The target is a DUF3237 domain-containing protein from Halobacillus.

Target sequence: MSRTISRGNNLIFHTDPGGQTIRAGKWVDVTKSYPDGINVSPFYTIRVFGGNRVVSEGPVTFKLIMKIDQVSFLMLDTITVSPGEQFTKTYDVPGTGLAIKAEADVGGGIDAVDVAVFGYKF

Starting nanobody, numbered sequentially along the chain: QVQLVESGGGLVQAGGSLRLSCAASGRISIINVMGWFRRAPGKEREFVATIAWIGDETFYTDSVKGRFTISRDHAKNTVSLQMNSLRPEDTAVYYCAALRRFTRGGKYTKYYYWGQGTRVTVSA

The two are predicted to dock like this:
Amino acid sequence: MSRTISRGNNLIFHTDPGGQTIRAGKWVDVTKSYPDGINVSPFYTIRVFGGNRVVSEGPVTFKLIMKIDQVSFLMLDTITVSPGEQFTKTYDVPGTGLAIKAEADVGGGIDAVDVAVFGYKF
Amino acid sequence: QVQLVESGGGLVQAGGSLRLSCAASGRISIINVMGWFRRAPGKEREFVATIAWIGDETFYTDSVKGRFTISRDHAKNTVSLQMNSLRPEDTAVYYCAALRRFTRGGKYTKYYYWGQGTRVTVSA
């Protein structure tokens, strides 16, 4: 399934075109290049895209974590996506940073996912 | 219920090419994805490439992108791996794999069928 990534001023994060890989039984911080999470404080709402590629071996669970302040975090959502499927969800922004983690079920192979985040002012 | 037989391995000098083939038989209709894994001596099996059985999607491990090409032939029920610009670190036993995915009773199940492997040796 192909996805469209906007080049406008709304797109604030996306994975590389080759996607993010996850080895079986492991997880990765998709947003690891942002130690404090993607800065979402300028936006009232965000839209998150997550896709699990058709060639992945199994379902992937995305955890969306919002940093409220230095010590407070909110599990914004947990979404499990089967191979070949995707989600899109919109959230009111209750904090300052968004981290996205992806976890692969146990197995012998690899999963591949794509993520994009859009921010909206007003 | 699915049998996989690899062929095409051998000895080749660095920079050379090999084409691996995997013949699938049995209940092919239950297979979602096919691919190749490899195991170098003393190392764990690692992913190389996959192809969706229906559609065109492929996926490769980073170390082989641009050098290896996976393809399938529905008429012959085969999956092939064209390996170009081979390097000594590509030396391994290469295994064909077929993946069946399904949900039963709310449980997501993954099952791999494996071939016996074909040896590829790349000399300096």

All structures and outcomes here come from computation, with nothing measured by experiment.

What does E to Q at position 57 of the binder do? The change is predicted to be harmful. The binder's E57, in CDR2, rests against target V54 and V55, while the glutamine variant cannot be placed reliably on the target. Glutamine has a similar shape without the charge, but no dependable new contacts show why that matters here.

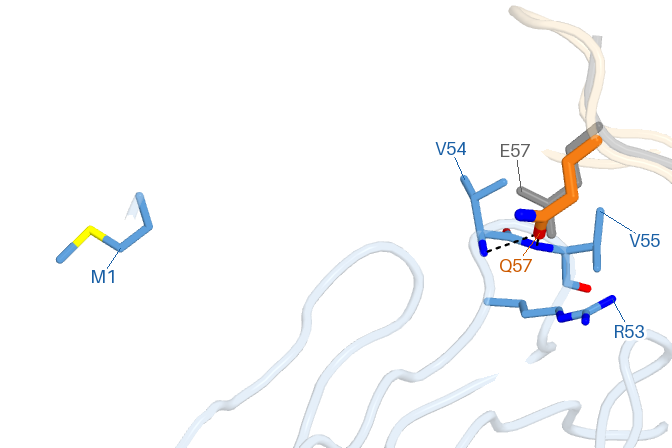
E to Q at binder position 57, with the old side chain in gray, the new one in orange, and target M1, R53, V54 and V55 in blue. Each close-up shows one of several predicted models, with close polar atoms joined by dashes; a bond that most other predictions lack is treated as absent in the text.

How does I to V at position 51 fare? It is predicted to be harmless but no help, so the starting design remains the running best. Either side chain at this CDR2 position only grazes target V55, which may be why removing one carbon matters little.

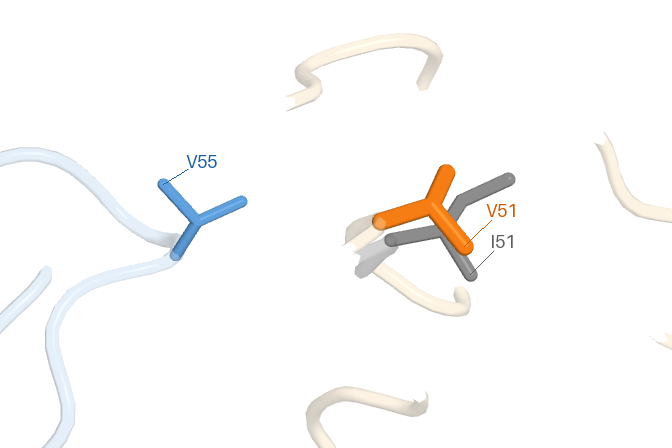
I to V at binder position 51, with target V55.

What if I to V at position 51 joins F to Y at position 59 and Y to N at position 112? This variant is expected to be a weaker binder. In the running best, CDR2's F59 lies against target T21, V55 and A112, and CDR3's Y112 touches and hydrogen-bonds to target E57. The variant's placement is uncertain. Since valine at 51 is tolerated alone, suspicion falls on the other two changes.

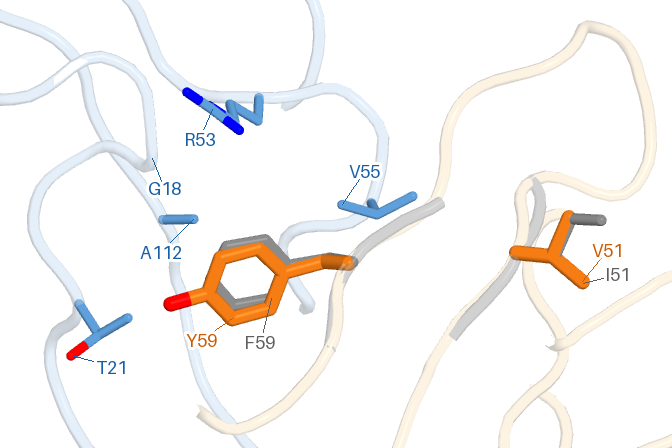
F to Y at binder position 59 and I to V at 51, overlaid on the earlier pose with target G18, T21, R53, V55 and A112.

What comes of Y to R at position 112? The prediction is a weaker binder, with no trustworthy bound arrangement. Arginine might seem a natural partner for the negatively charged target E57, but tyrosine already offers that residue a hydrogen bond and a broad surface. Positive charge is apparently no substitute for that fit.

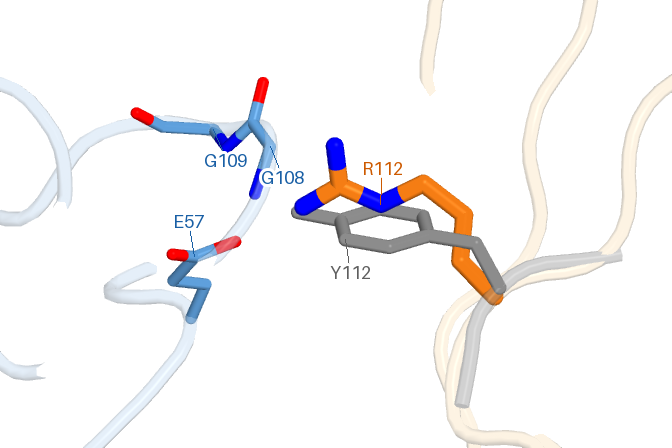
Y to R at binder position 112, overlaid on the earlier pose with target E57, G108 and G109.

How does the design respond to V to M at position 33? This CDR1 change is predicted to be harmful. The binder's compact V33 sits against target V55, and the longer methionine may crowd that spot, although the variant's complex is too uncertain to show it.

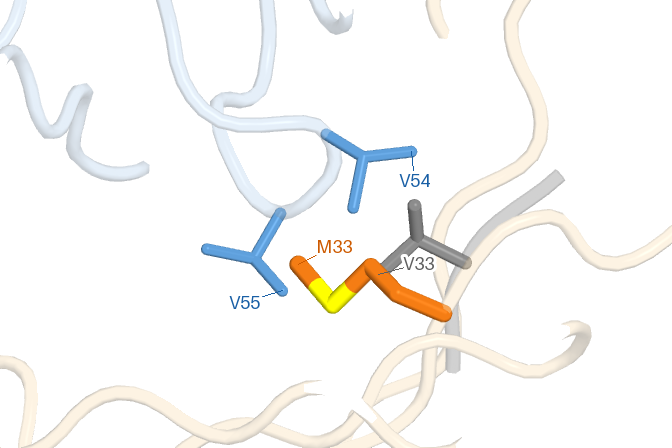
V to M at binder position 33, with target V54 and V55.

What happens with F to H at position 59? The variant is expected to be a stronger binder and becomes the running best. Like phenylalanine, histidine contacts target T21 and A112, but it trades V55 for I110 and adds hydrogen bonds to T21 and the backbone of G18. The binder's E57 also gains contact with target R53 and a hydrogen bond to the V55 backbone. Histidine probably helps by keeping a flat ring while reaching polar groups that phenylalanine cannot hydrogen-bond to.

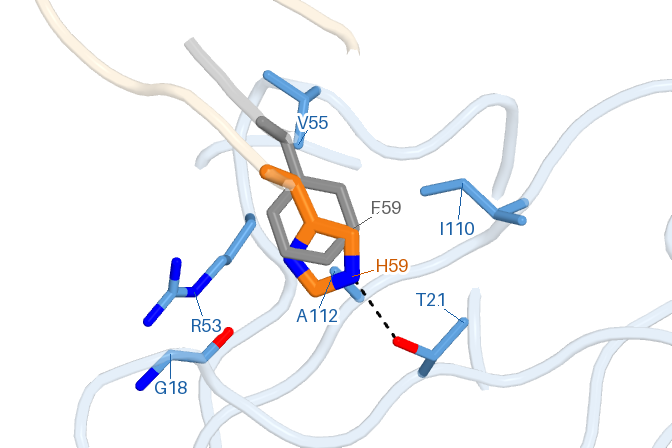
F to H at binder position 59, with target G18, T21, R53, V55, I110 and A112.

What about E to I at position 57, K to R at position 110 and Y to N at position 112? Together they are predicted to be very harmful. In the running best, binder E57 hydrogen-bonds to the backbone of target V54 and V55. Binder K110 forms a salt bridge with the target's own E57, and Y112 hydrogen-bonds to it. The variant has no reliable placement, plausibly because several holds on one target loop are disturbed at once.

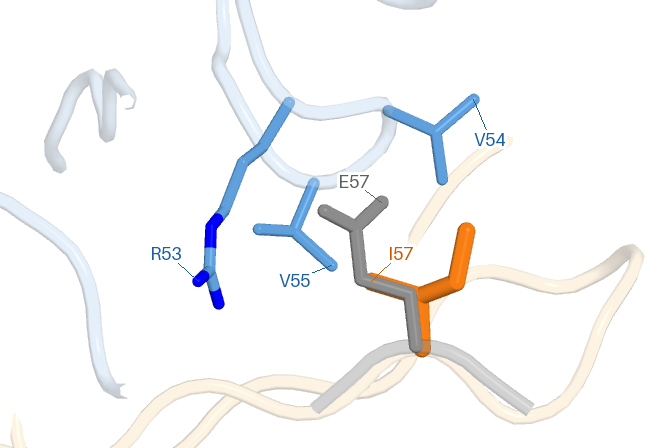
E to I at binder position 57, overlaid on the earlier pose with target R53, V54 and V55.

Where does T to M at position 50 lead? It is predicted to be helpful and is carried forward. Both residues at this CDR2 position merely brush target V55, though binder H59 now settles against that valine. The more hydrophobic methionine may act through its neighbours, as its own contacts do not explain the gain.

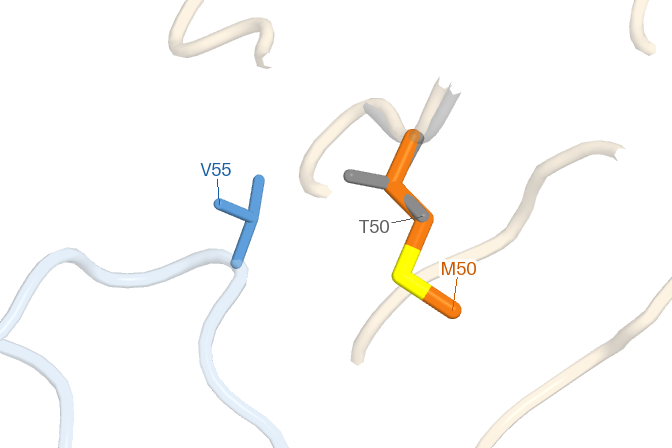
T to M at binder position 50, with target V55.

How do I to S at position 54, E to Q at position 57 and H to L at position 59 fare together? A weaker binder is expected, so the running best stands. Binder position 54 has no lasting target contact before or after. Q57 keeps both backbone hydrogen bonds but no longer nestles against target V55. Leucine gives up histidine's bonds to target G18 and T21 while adding contact with I110 and D111. Elsewhere, binder F37 and Y112 lose touch with target G109 and G108 respectively, and binder K110 loses its bond to the target's V106 backbone. These scattered losses may outweigh the new contacts.

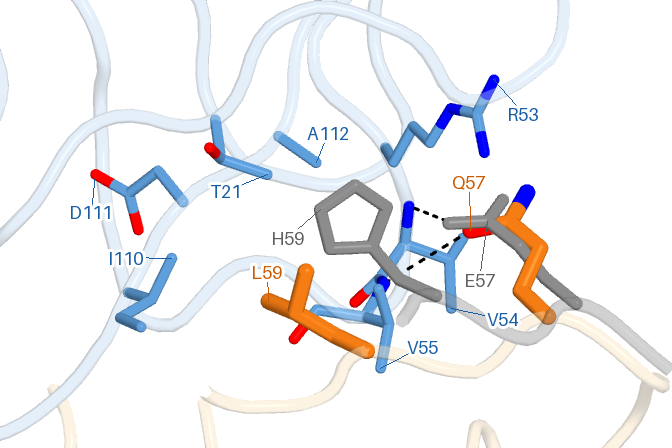
H to L at binder position 59 and E to Q at 57, with target T21, R53, V54, V55, I110, D111 and A112.

How do V to T at position 33, E to Q at position 57 and H to L at position 59 fare together? This combination is predicted to be helpful, making it the running best. Threonine, close to valine in shape, stays against target V55. Q57 retains the glutamate's contacts, including both backbone hydrogen bonds, so a negative charge seems unnecessary in this setting. L59 again exchanges hydrogen bonds for a mostly hydrophobic patch of target V55, I110, D111 and A112. Binder F47 gains contact with target G109 and binder K110 a salt bridge with target D105, although Y112 leaves target G108. The previous variant shares Q57 and L59, so the difference lies in adding T33, keeping I54, or both.

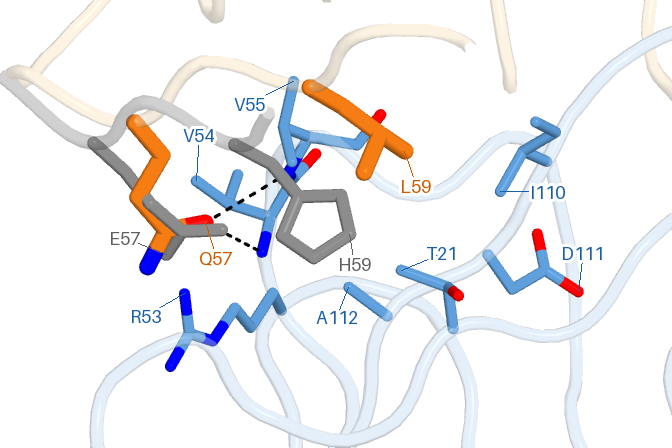
H to L at binder position 59 and E to Q at 57, with target T21, R53, V54, V55, I110, D111 and A112.

What does I to V at position 51 do in this background? Predicted binding is about the same, and the running best keeps isoleucine. Both residues again make only glancing contact with target V55, suggesting that the extra carbon contributes little.

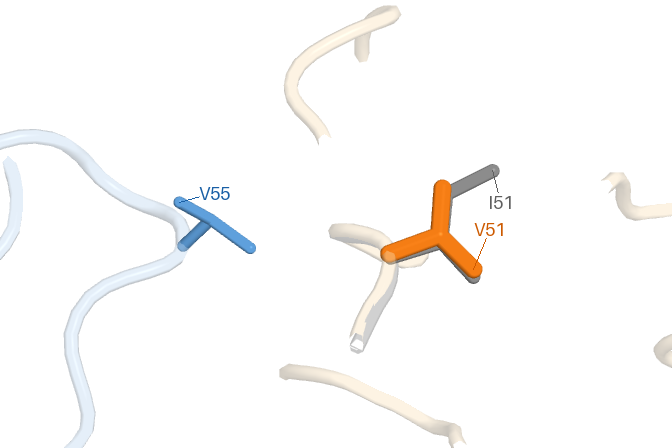
I to V at binder position 51, with target V55.

What follows from M to V at position 34, M to T at position 50 and I to S at position 54? The result is expected to be a stronger binder, and all three changes are kept. Binder positions 34, in CDR1, and 54, in CDR2, make no consistent target contact either way. M50 by now rests against target V55, which the restored threonine only skims, and binder Q57 loses contact with target R53. The contacts do not explain the improvement, which might come from how the binder's loops are supported.

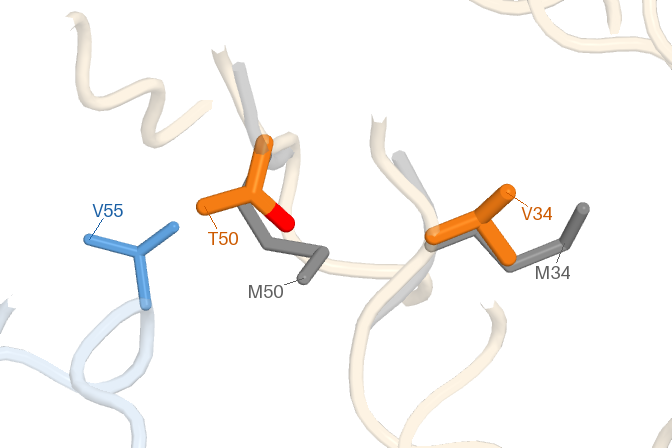
M to T at binder position 50 and M to V at 34, with target V55.

What is the effect of T to V at position 33, Q to E at position 57 and L to F at position 59? Restoring these starting residues is predicted to be very harmful. Binder position 33 still meets target V55, but position 57 loses its hydrogen bonds to the V54 and V55 backbone. Phenylalanine touches target T21 and R53 in place of I110 and D111. In the framework, F37 shifts from target G108 to G109 and F47 loses G109, while binder K110 loses its salt bridge with target D105. The three positions seem to influence how the whole binder sits, though their shares cannot be separated.

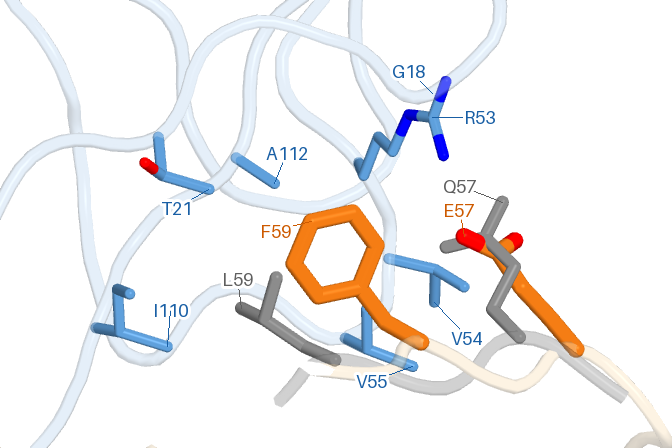
L to F at binder position 59 and Q to E at 57, with target G18, T21, R53, V54, V55, I110 and A112.

How does R to V at position 101 turn out? A much weaker binder is expected, one that cannot be positioned with confidence. R101, in CDR3, hydrogen-bonds to the backbone of target V54 and S56 and lies against P83. Valine's short, nonpolar side chain has neither arginine's reach nor its hydrogen-bond donors, which probably accounts for the loss.

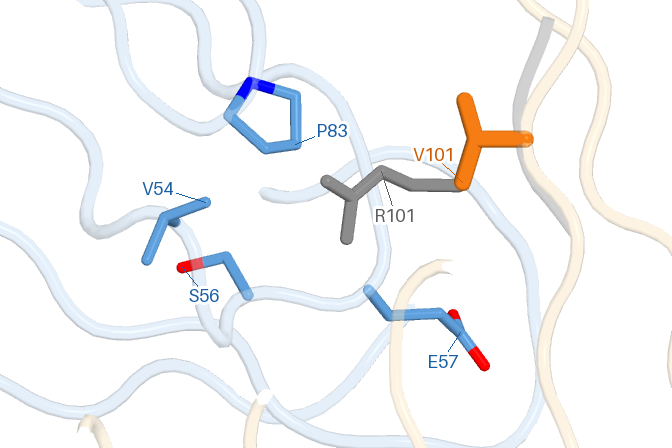
R to V at binder position 101, overlaid on the earlier pose with target V54, S56, E57 and P83.

What does Y to N at position 112 do alone? It is predicted to be very harmful. The binder's tyrosine leans on target E57 and hydrogen-bonds to it, whereas the asparagine variant yields no dependable complex. Asparagine can also form hydrogen bonds, but is probably too short to do the same job.

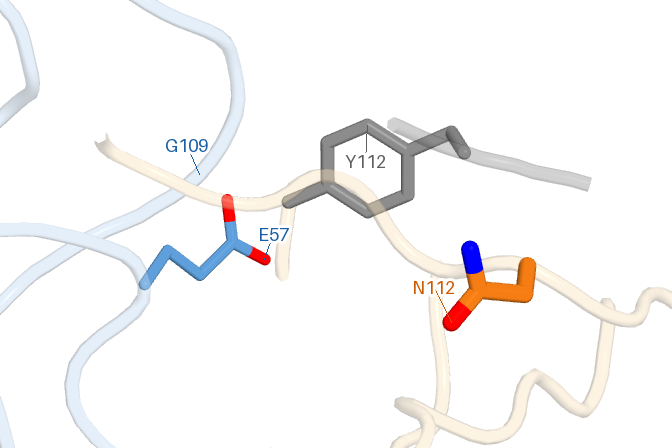
Y to N at binder position 112, with target E57 and G109.

The best design overall carries V to T at position 33, M to V at 34, I to S at 54, E to Q at 57 and F to L at 59. It is expected to be a much stronger binder than the starting nanobody.

Final sequence: QVQLVESGGGLVQAGGSLRLSCAASGRISIINTVGWFRRAPGKEREFVATIAWSGDQTLYTDSVKGRFTISRDHAKNTVSLQMNSLRPEDTAVYYCAALRRFTRGGKYTKYYYWGQGTRVTVSA

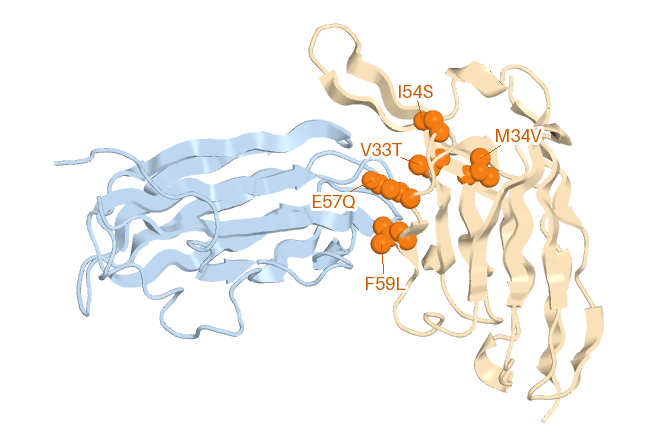
The whole final complex, with the target in pale blue, the binder in pale orange and side chains that differ from the start as orange spheres.

The predictions favor a binder that grips the target loop from V54 to E57 with both polar and hydrophobic contacts. In CDR3, that means a long hydrogen-bond donor, R101, for the loop's backbone and a hydrogen-bonding aromatic, Y112, for target E57. Binder K110 supplies a positive charge for target E57 and D105, though it is never changed alone. Further contacts, all untested, come from binder L99 on target E57, Y108 on target G58, P59 and P83, and framework F37 and F47 along target G108 to I110.

Around target V55, the favored set is a compact T33, a Q57 that hydrogen-bonds to the backbone, and a hydrophobic L59 that reaches target I110 and A112. Histidine at 59 also improves on phenylalanine. Context matters, since glutamine at 57 is predicted to be harmful alone in the starting design. The predictions argue against methionine at 33, valine at 101, arginine or asparagine at 112, and returning positions 33, 57 and 59 together to their starting residues.